Recognition of endonuclease III by a helical minibinder

An arginine in a loop of endonuclease III, a DNA repair enzyme, formed the most distinctive feature of the site studied here, with side chains from both interface helices of a 65-residue minibinder gathered around it. The enzyme came from Tissierellia, and the sequence shown may represent one domain of it.

Target sequence: MQSMTRKEAHEIAQILKENYPDLEPFLHAKNPFESLVATILSAQTTDRQVNKVTPALFAAYPDPEALSRAGEEEVMDYIRSIGFFRTKARNIILTAQKLVGDFGGKVPNTMEELMSLPGVGRKTANVVLANSFGQASMPVDTHVFRVSNRLGLSKSKNPEECEQDLRKILEEESWNYFHLSIIQHGRDICSARSPKCEICPLRDHCRYLDSMKKEGPSC

Starting binder sequence: MTREKIVKDVRKILVEFFRFYKGEGEEEMGREWIADYLEELPTEENRQEAMEIFEEIFAELKAQR

A model of the two together, with the target as the first chain:
């Protein structure tokens, strides 16, 4: 079976854009600092849960200098309702300290500099670059990974390879919006438990659905 | 929600996960893969039960690879 073509990948991206024409970044953030902290907090936690705690957190610590001086226990109290709050509290304080000490109190805009920050891996850095700096990037979370593999946009076994597959077959200009739209699709339709294949606008391009047709419908 | 249904749901999810994912961080990625499912469960008791079931099925399916 032939690999998916760039033309078909373009069609998928267009269908997603048509189905979701007005998406904004899912984590609420006013500036790059807020985006960075919110993205660190979002690891293994839903965007909805993070958005519940960040208003009070950012009111108390509006910039890197304020957060760099924060007490760990006080920060934990603001974010106690989200998973892994102890480690996350430590990491955002350490990250703020590094921003102040090494980056002049500003969030850096390169992959290498971002990944040097505590709690910031490649996925987190990609999200910040896309959402805060408008750089073309392809963050791969579990939604992107799952949906891309189901559709056949990627045959990768890990998020890093998935990112490279997507970069190869999608036009750079589409990466930032594709990332948002495929996540929303993964939440609304192409869920892990019970994908809603009957109403999926991508069913004509979907290798997951094709494999199920050979074994009988089970969606 | 019954334990039997949770077992079915988690097994279905993880069977697909192992079809796609191979490499370091499998357990962490697997947990992220079912995170939305866990949040959708109606009670904290169901979520704790699902986490125990996740560990059992994850280990079972990994051993079959």
């Amino acid at each position: 079976m032939q690999s998916m073509t760039r033309k078909e990948a373009h069609e998928i991206a267009q269908i997603l854009k048509e189905n979701y024409p007005d998406l904004e970044p899912f984590l609420h953030a006013k500036n790059p600092f807020e985006s960075l902290v919110a993205t660190i907090l979002s690891a293994q936690t839903t965007d909805r849960q993070v958005n519940k705690v960040t208003p009070a957190l950012f009111a108390a610590y509006p910039d890197p200098e304020a957060l760099s001086r924060a007490g760990e226990e006080e920060v934990m109290d603001y974010i106690r309702s989200i998973g892994f709050f102890r480690t996350k509290a430590r990491n955002i304080i350490l990250t703020a300290q590094k921003l102040v000490g090494d980056f002049g109190g500003k969030v850096p805009n390169t992959m290498e500099e971002l990944m040097s920050l505590p709690g910031v891996g490649r996925k987190t850095a990609n999200v910040v670059l896309a959402n805060s700096f408008g750089q073309a990037s392809m963050p791969v979370d579990t939604h992107v990974f799952r949906v891309s593999n189901r559709l056949g946009l990627s045959k990768s076994k890990n998020p890093e390879e998935c990112e490279q597959d997507l970069r190869k077959i999608l036009e750079e200009e589409s990466w930032n919006y594709f990332h948002l739209s495929i996540i929303q699709h993964g939440r609304d339709i192409c869920s892990a438990r019970s994908p809603k294949c009957e109403i999926c606008p991508l069913r004509d391009h979907c290798r997951y659905l094709d494999s199920m047709k050979k074994e009988g419908p089970s969606c | 929600m019954t334990r039997e249904k949770i077992v079915k749901d988690v097994r279905k999810i993880l069977v697909e996960f192992f079809r796609f994912y191979k490499g370091e961080g499998e357990e962490e990625m697997g947990r992220e893969w079912i995170a939305d499912y866990l949040e959708e469960l109606p009670t904290e008791e169901n979520r704790q039960e699902a986490m125990e079931i996740f560990e059992e099925i994850f280990a079972e399916l990994k051993a079959q690879r």

That arginine was the target's R193. Elsewhere the target presented the basic R48, R146 and R150, a largely nonpolar patch around F145 and P159, and a polar loop from Q44 to T46. The binder met this surface with helix 1, helix 2 and the loop between them.

All structures and outcomes here came from computation, and none from an assay. Each candidate was made from the best design up to that point, called the reference, and compared with it. Substitutions always refer to the binder.

(1) When I13F/E28K was applied to the binder, predicted binding went down. In the starting design, I13 on helix 1 had rested against the target's A192 and R193, and E28 on helix 2 against its Q44. The candidate could not be placed reliably, so its new contacts were unknown. A phenyl ring may have been too bulky beside the target loop, or an added positive charge may have been unwelcome near a basic surface, but the two effects could not be separated.

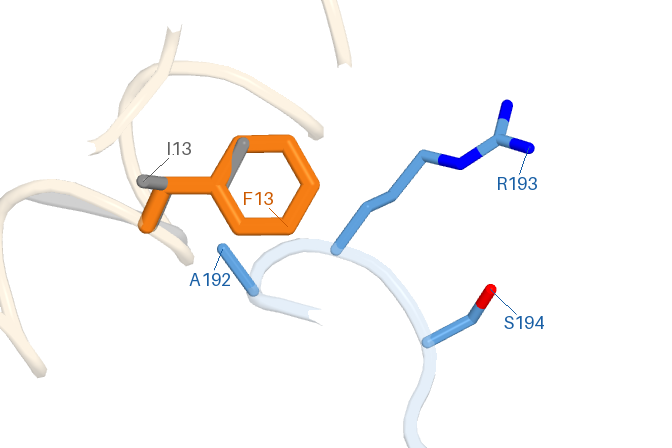
The I13F substitution, with the candidate laid onto the earlier design's pose, showing the old side chain in gray, the new one in orange and target residues A192, R193 and S194 in blue. Each close-up shows one of several predicted models, with close polar atoms joined by dashes; a bond that most other predictions lack is treated as absent in the text.

(2) Against the target, the I13V candidate was predicted to perform on par with the reference. Valine, shorter by one carbon, still met the target's R193 but no longer reached A192. The latter contact appeared dispensable when a small aliphatic side chain remained in place. With no gain to carry forward, I13 stayed.

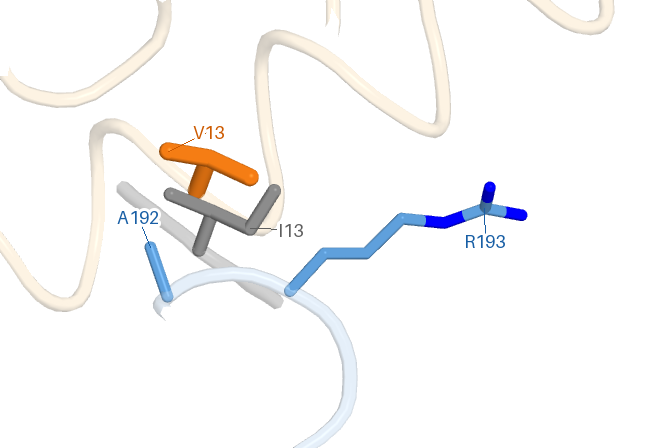
The I13V substitution beside target residues A192 and R193.

(3) With F20A/K22H, the modelled association with the target deteriorated. F20, at the end of helix 1, had lain against the target's F145, N149 and R150, while K22 in the binder's loop had made a backbone-to-backbone hydrogen bond with target K157. No trustworthy arrangement emerged for the candidate. Alanine would have left much of the ring's space empty, a plausible cost, although the histidine may also have contributed.

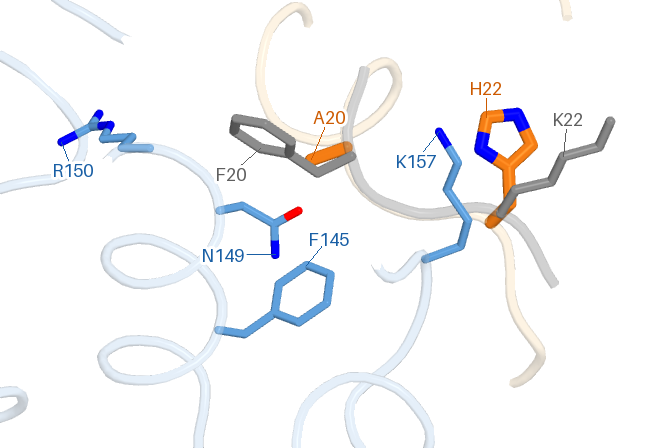
The F20A/K22H substitutions with target residues F145, N149, R150 and K157.

(4) Here E16D/E39M was examined, and predicted binding was diminished by it. E16 on helix 1 had formed a salt bridge with the target's R150. E39 on helix 2 had formed another with target R48, besides touching and hydrogen bonding to T46. Aspartate retains the charge on a shorter arm, whereas methionine offers length without charge. Either could have weakened an ion pair, but the candidate's position was too uncertain to show this.

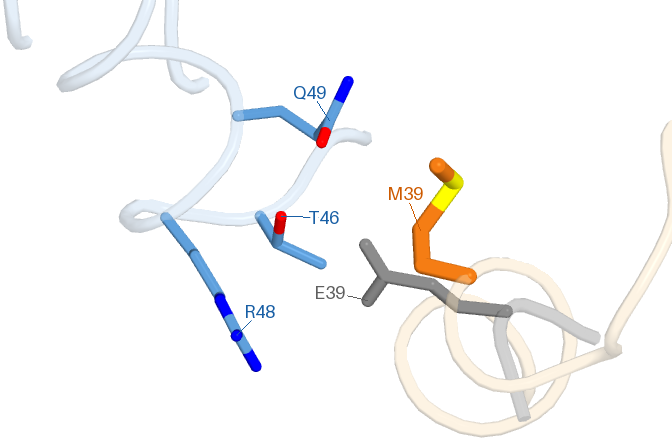
The E39M substitution near target residues T46, R48 and Q49.

(5) Introducing Y37R into the binder lowered its predicted affinity for the target. The tyrosine, on helix 2, had leaned against the target's R193, and the model found no dependable placement once it was replaced. An aromatic ring makes a good neighbour for arginine, since it can shelter the aliphatic stem and attract the cationic tip. The substitution presumably gave up that support while setting one positive charge beside another.

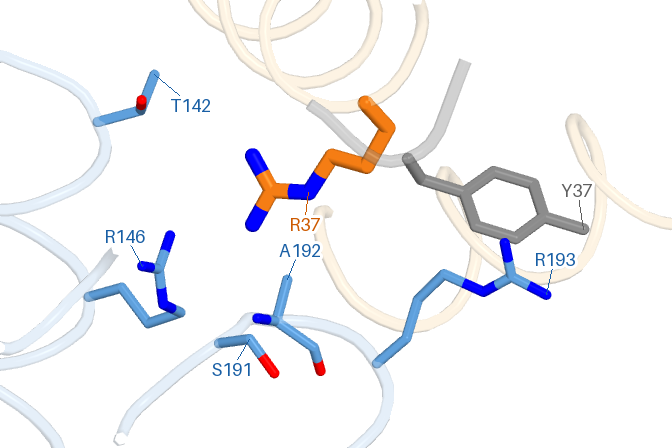
The Y37R substitution among target residues T142, R146, A192 and R193.

(6) Under E39R, interaction with the target was predicted to be disfavoured. The glutamate had engaged the target's T46 and R48, but the arginine candidate settled into no convincing complex. Because this substitution stood alone, the loss could be assigned to position 39. The likely reason was that a group able to accept a hydrogen bond and pair with R48 had become one that would repel it.

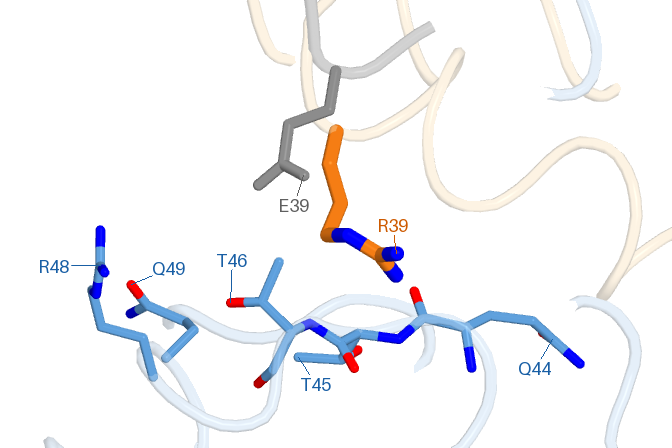
The E39R substitution near target residues T45, T46, R48 and Q49.

(7) When E16S/E39A was applied, computed binding went down. Both carboxylates, the partners of the target's R150 and R48, gave way to small neutral side chains, and the binder's location on the target became uncertain. Since neither replacement added bulk or positive charge, the result suggested that at least one of the glutamates had been making a useful contribution of its own. The starting design remained the reference.

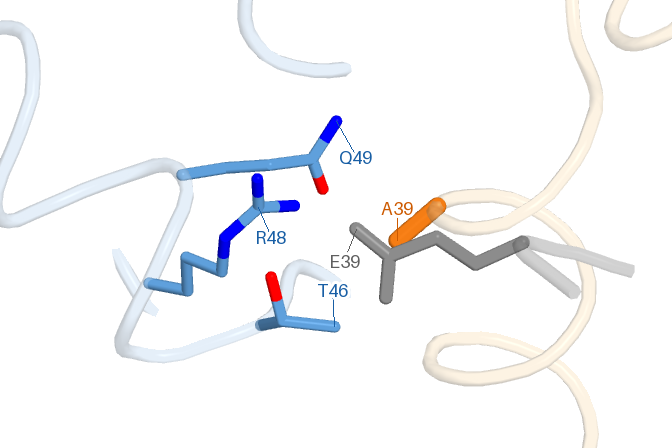
The E39A substitution opposite target residues T46, R48 and Q49.

(8) Against the target, the F20L candidate was predicted to perform better than the reference. Of the target residues that phenylalanine had touched, F145, N149 and R150, leucine kept only N149 in this model, while the binder's W33 gained a contact with target T142. The shorter reach at position 20 did not itself explain the improvement. Possibly the smaller, still hydrophobic side chain let helix 2 sit more comfortably. F20L was carried forward in the new reference.

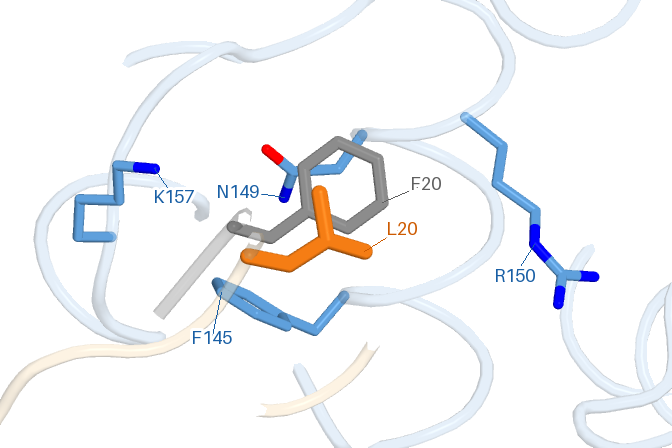
The F20L substitution with target residues F145, N149, R150 and K157.

(9) With Y21M/K22S, the modelled association seemed to hold. In the binder's loop, methionine preserved the tyrosine's contacts with the target's F145 and P159 but not with N158, and the binder's M29 also came to touch F145. Serine retained the hydrogen bond to target K157, as was reasonable for a bond between main-chain atoms. The loop thus appeared to need neither a ring at 21 nor a lysine at 22. Neither substitution was retained.

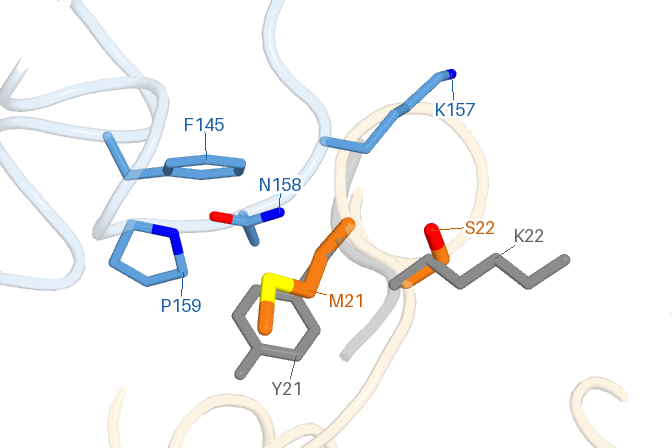
The Y21M/K22S substitutions beside target residues F145, K157, N158 and P159.

(10) Here E32V was examined, and predicted binding was greatly diminished by it. In the reference, E32 on helix 2 had touched the target's Q44 and T142 and hydrogen bonded to the backbone of Q44. The valine candidate yielded no reliable complex. A valine side chain cannot make that bond, and its branched, nonpolar shape may have suited neither the helix nor the polar surface opposite.

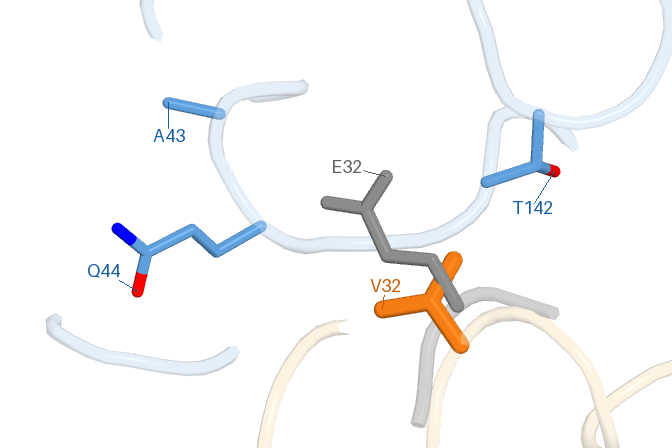
The E32V substitution near target residues A43, Q44 and T142.

(11) Introducing Y21F/A35L into the binder raised its predicted affinity by a large margin. Phenylalanine stayed against the target's F145 and P159 and lost N158. On helix 2, where alanine had made no consistent contact, leucine reached the target's Q44 and T45. The binder's K12 now touched target R193, and its R19 touched Y208 while approaching the like charge of R150; binder E32 lost contact with T142. Added surface at 35 and a less polar ring at 21 were both plausible benefits, but neither was tested alone. Both joined F20L in the new reference.

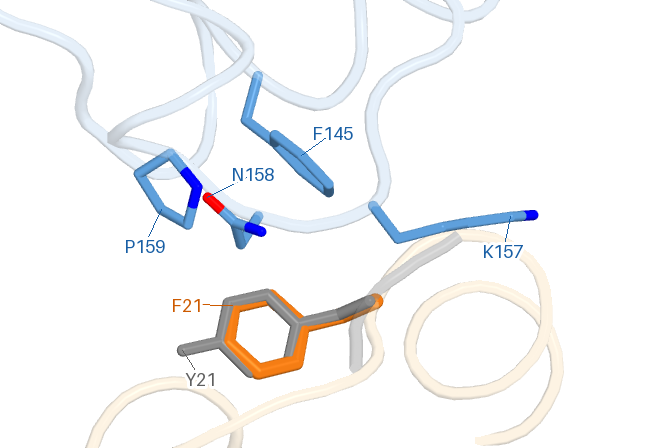
The Y21F substitution beside target residues F145, K157, N158 and P159.

(12) Under E16W/W33S, interaction with the target was predicted to be disfavoured. Tryptophan at 16 lay against the target's R146 and R150, but the salt bridge was gone. W33 on helix 2 had spanned the target's T142, F145, R146 and A192, whereas serine only grazed T142. The binder's R19 also lost its hold on target K157 and Y208. New contacts from binder K12, M29 and R31 evidently did not compensate, though the loss could not be apportioned between the substitutions.

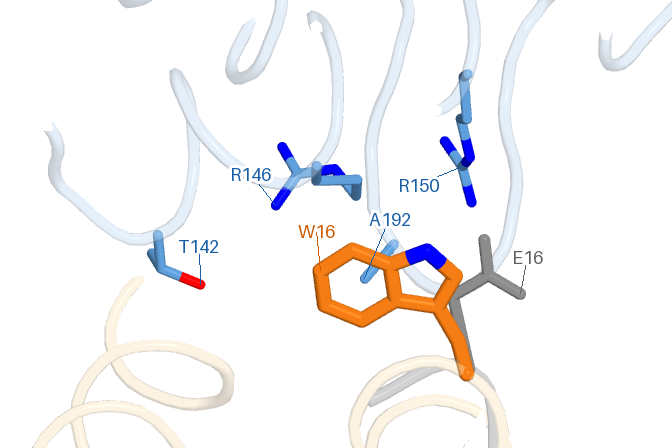
The E16W substitution among target residues T142, R146, R150 and A192.

(13) When E32S was applied, predicted binding stayed flat. In this reference the glutamate merely rested against the target's Q44, without the earlier hydrogen bond, and serine brushed Q44 and T142. The contrast with E32V suggested that a small polar residue was easier to accommodate than a branched nonpolar one. The two candidates came from different references, however, and E32 may simply have mattered less by this stage. The glutamate was kept.

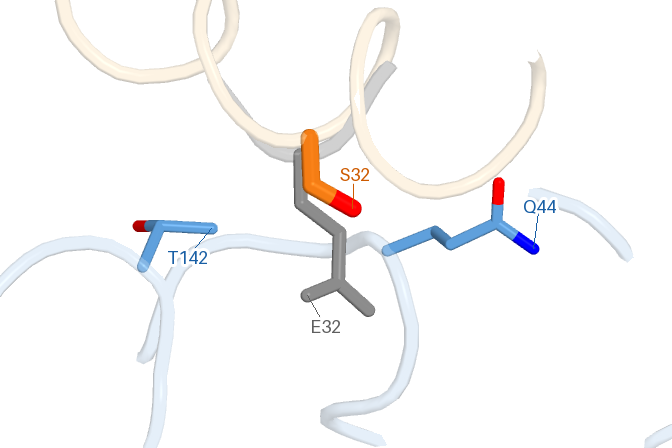
The E32S substitution near target residues Q44 and T142.

(14) Against the target, the R19F/M29E candidate was predicted to perform far worse than the reference. R19 on helix 1 had touched the target's Y208 and hydrogen bonded to the backbone of K157, while M29 on helix 2 had met its T142 and P159. Neither replacement made a lasting contact, and the backbone bond between binder K22 and target K157 disappeared too. Relief of the like-charge approach to R150 and a new hydrogen bond from binder R31 to target Q44 were apparently poor exchange. Either substitution could have loosened this region.

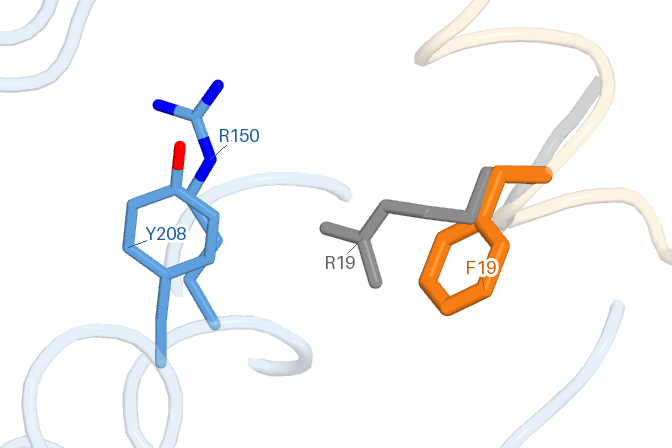
The R19F substitution with target residues R150 and Y208.

(15) With E16K, the modelled association deteriorated sharply. The salt bridge to the target's R150 vanished, and lysine made only glancing contact with A192 and R193. Nearby, binder K12 lost target R193 and binder I13 lost A192, although F21, E32 and W33 of the binder gained interactions. This single substitution pointed to a need for negative charge opposite R150, consistent with the losses in every paired candidate that had altered E16. The reference was unchanged.

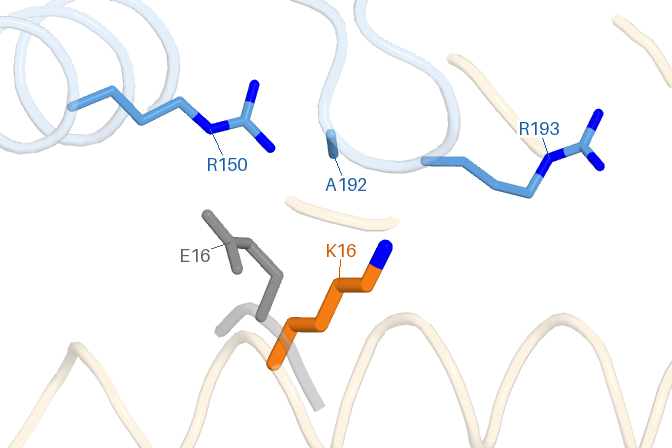
The E16K substitution with target residues R150, A192 and R193.

(16) Here L35V was examined, and predicted binding was essentially unaffected by it. Valine kept the leucine's contacts with the target's Q44 and T45 and added T46. The binder's E32 regained target T142, while its E28 lost Q44. Either aliphatic side chain seemed able to cover this stretch of target loop, and leucine stayed.

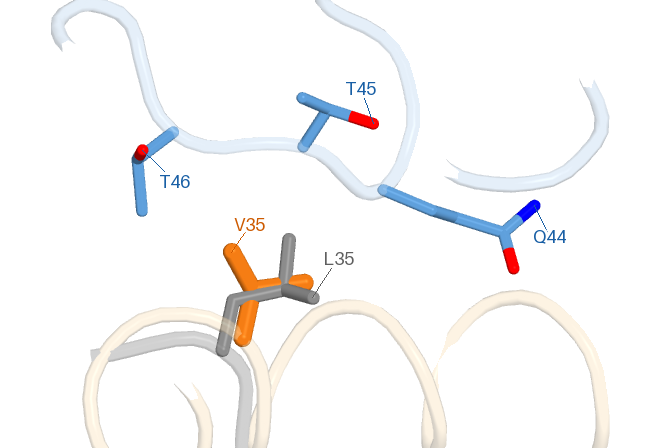
The L35V substitution beside target residues Q44, T45 and T46.

(17) Introducing Y37V into the binder lowered its predicted affinity markedly. Valine scarcely reached the target's R193, against which the tyrosine had rested. Binder K12 also lost R193 and binder R19 lost Y208, despite new interactions of binder E32 and W33 with target T142. Since neutral valine had fared poorly, as had cationic arginine, the common cause was probably removal of the broad aromatic side chain. Y37 was retained.

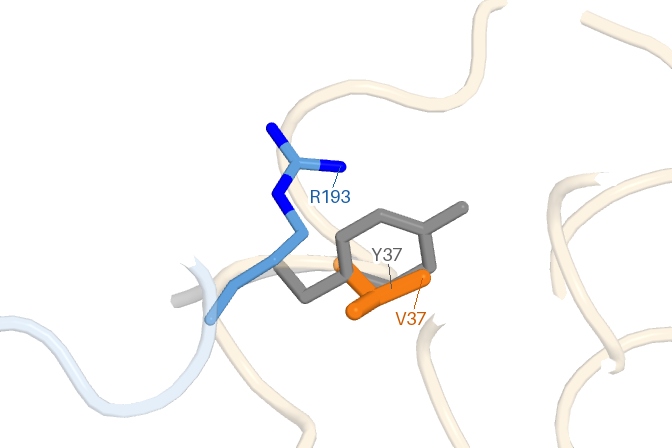
The Y37V substitution beside target residue R193.

The best design overall was candidate 11, carrying F20L/Y21F/A35L. It was predicted to bind far better than the starting design, and its interface was modelled with confidence.

Final binder sequence: MTREKIVKDVRKILVEFFRLFKGEGEEEMGREWILDYLEELPTEENRQEAMEIFEEIFAELKAQR

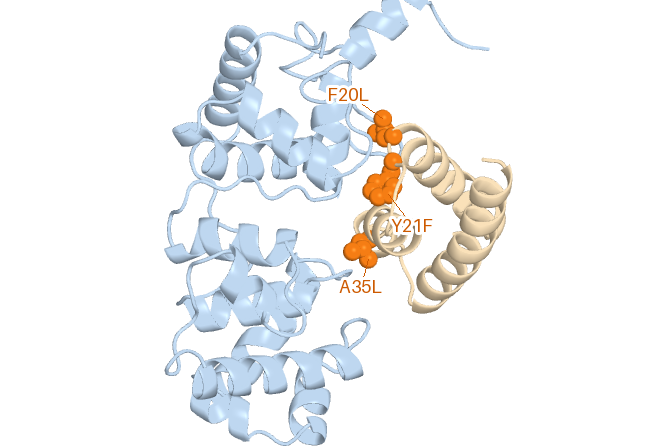
The whole final complex, with the target in pale blue, the binder in pale orange and the side chains that differ from the start as orange spheres.

The predictions favoured a binder that answered the target's arginines with suitable partners: glutamate at 16 for R150, glutamate at 39 for R48 and T46, and tyrosine at 37 for R193. Single substitutions supported each of these positions. Binder D9 and E40 also formed salt bridges with R193 in the final model, and binder D36 hydrogen bonded to target H143, but these were never varied.

Between the charges, the predictions favoured hydrophobic side chains of fitting size. Leucine was preferred to phenylalanine at 20, where it finally lay against the target's F145, R146 and N149. Phenylalanine at 21 covered F145 and P159, leucine or valine at 35 covered Q44 and T45, and isoleucine or valine served at 13. The binder's W33, M29 and R19 appeared worth preserving, though each was changed only in a pair, as did the backbone bond from position 22 to target K157. The substitutions to avoid, on the computed evidence, were a positive charge at 16, 37 or 39, removal of the ring at 37, and valine at 32, where serine was tolerated.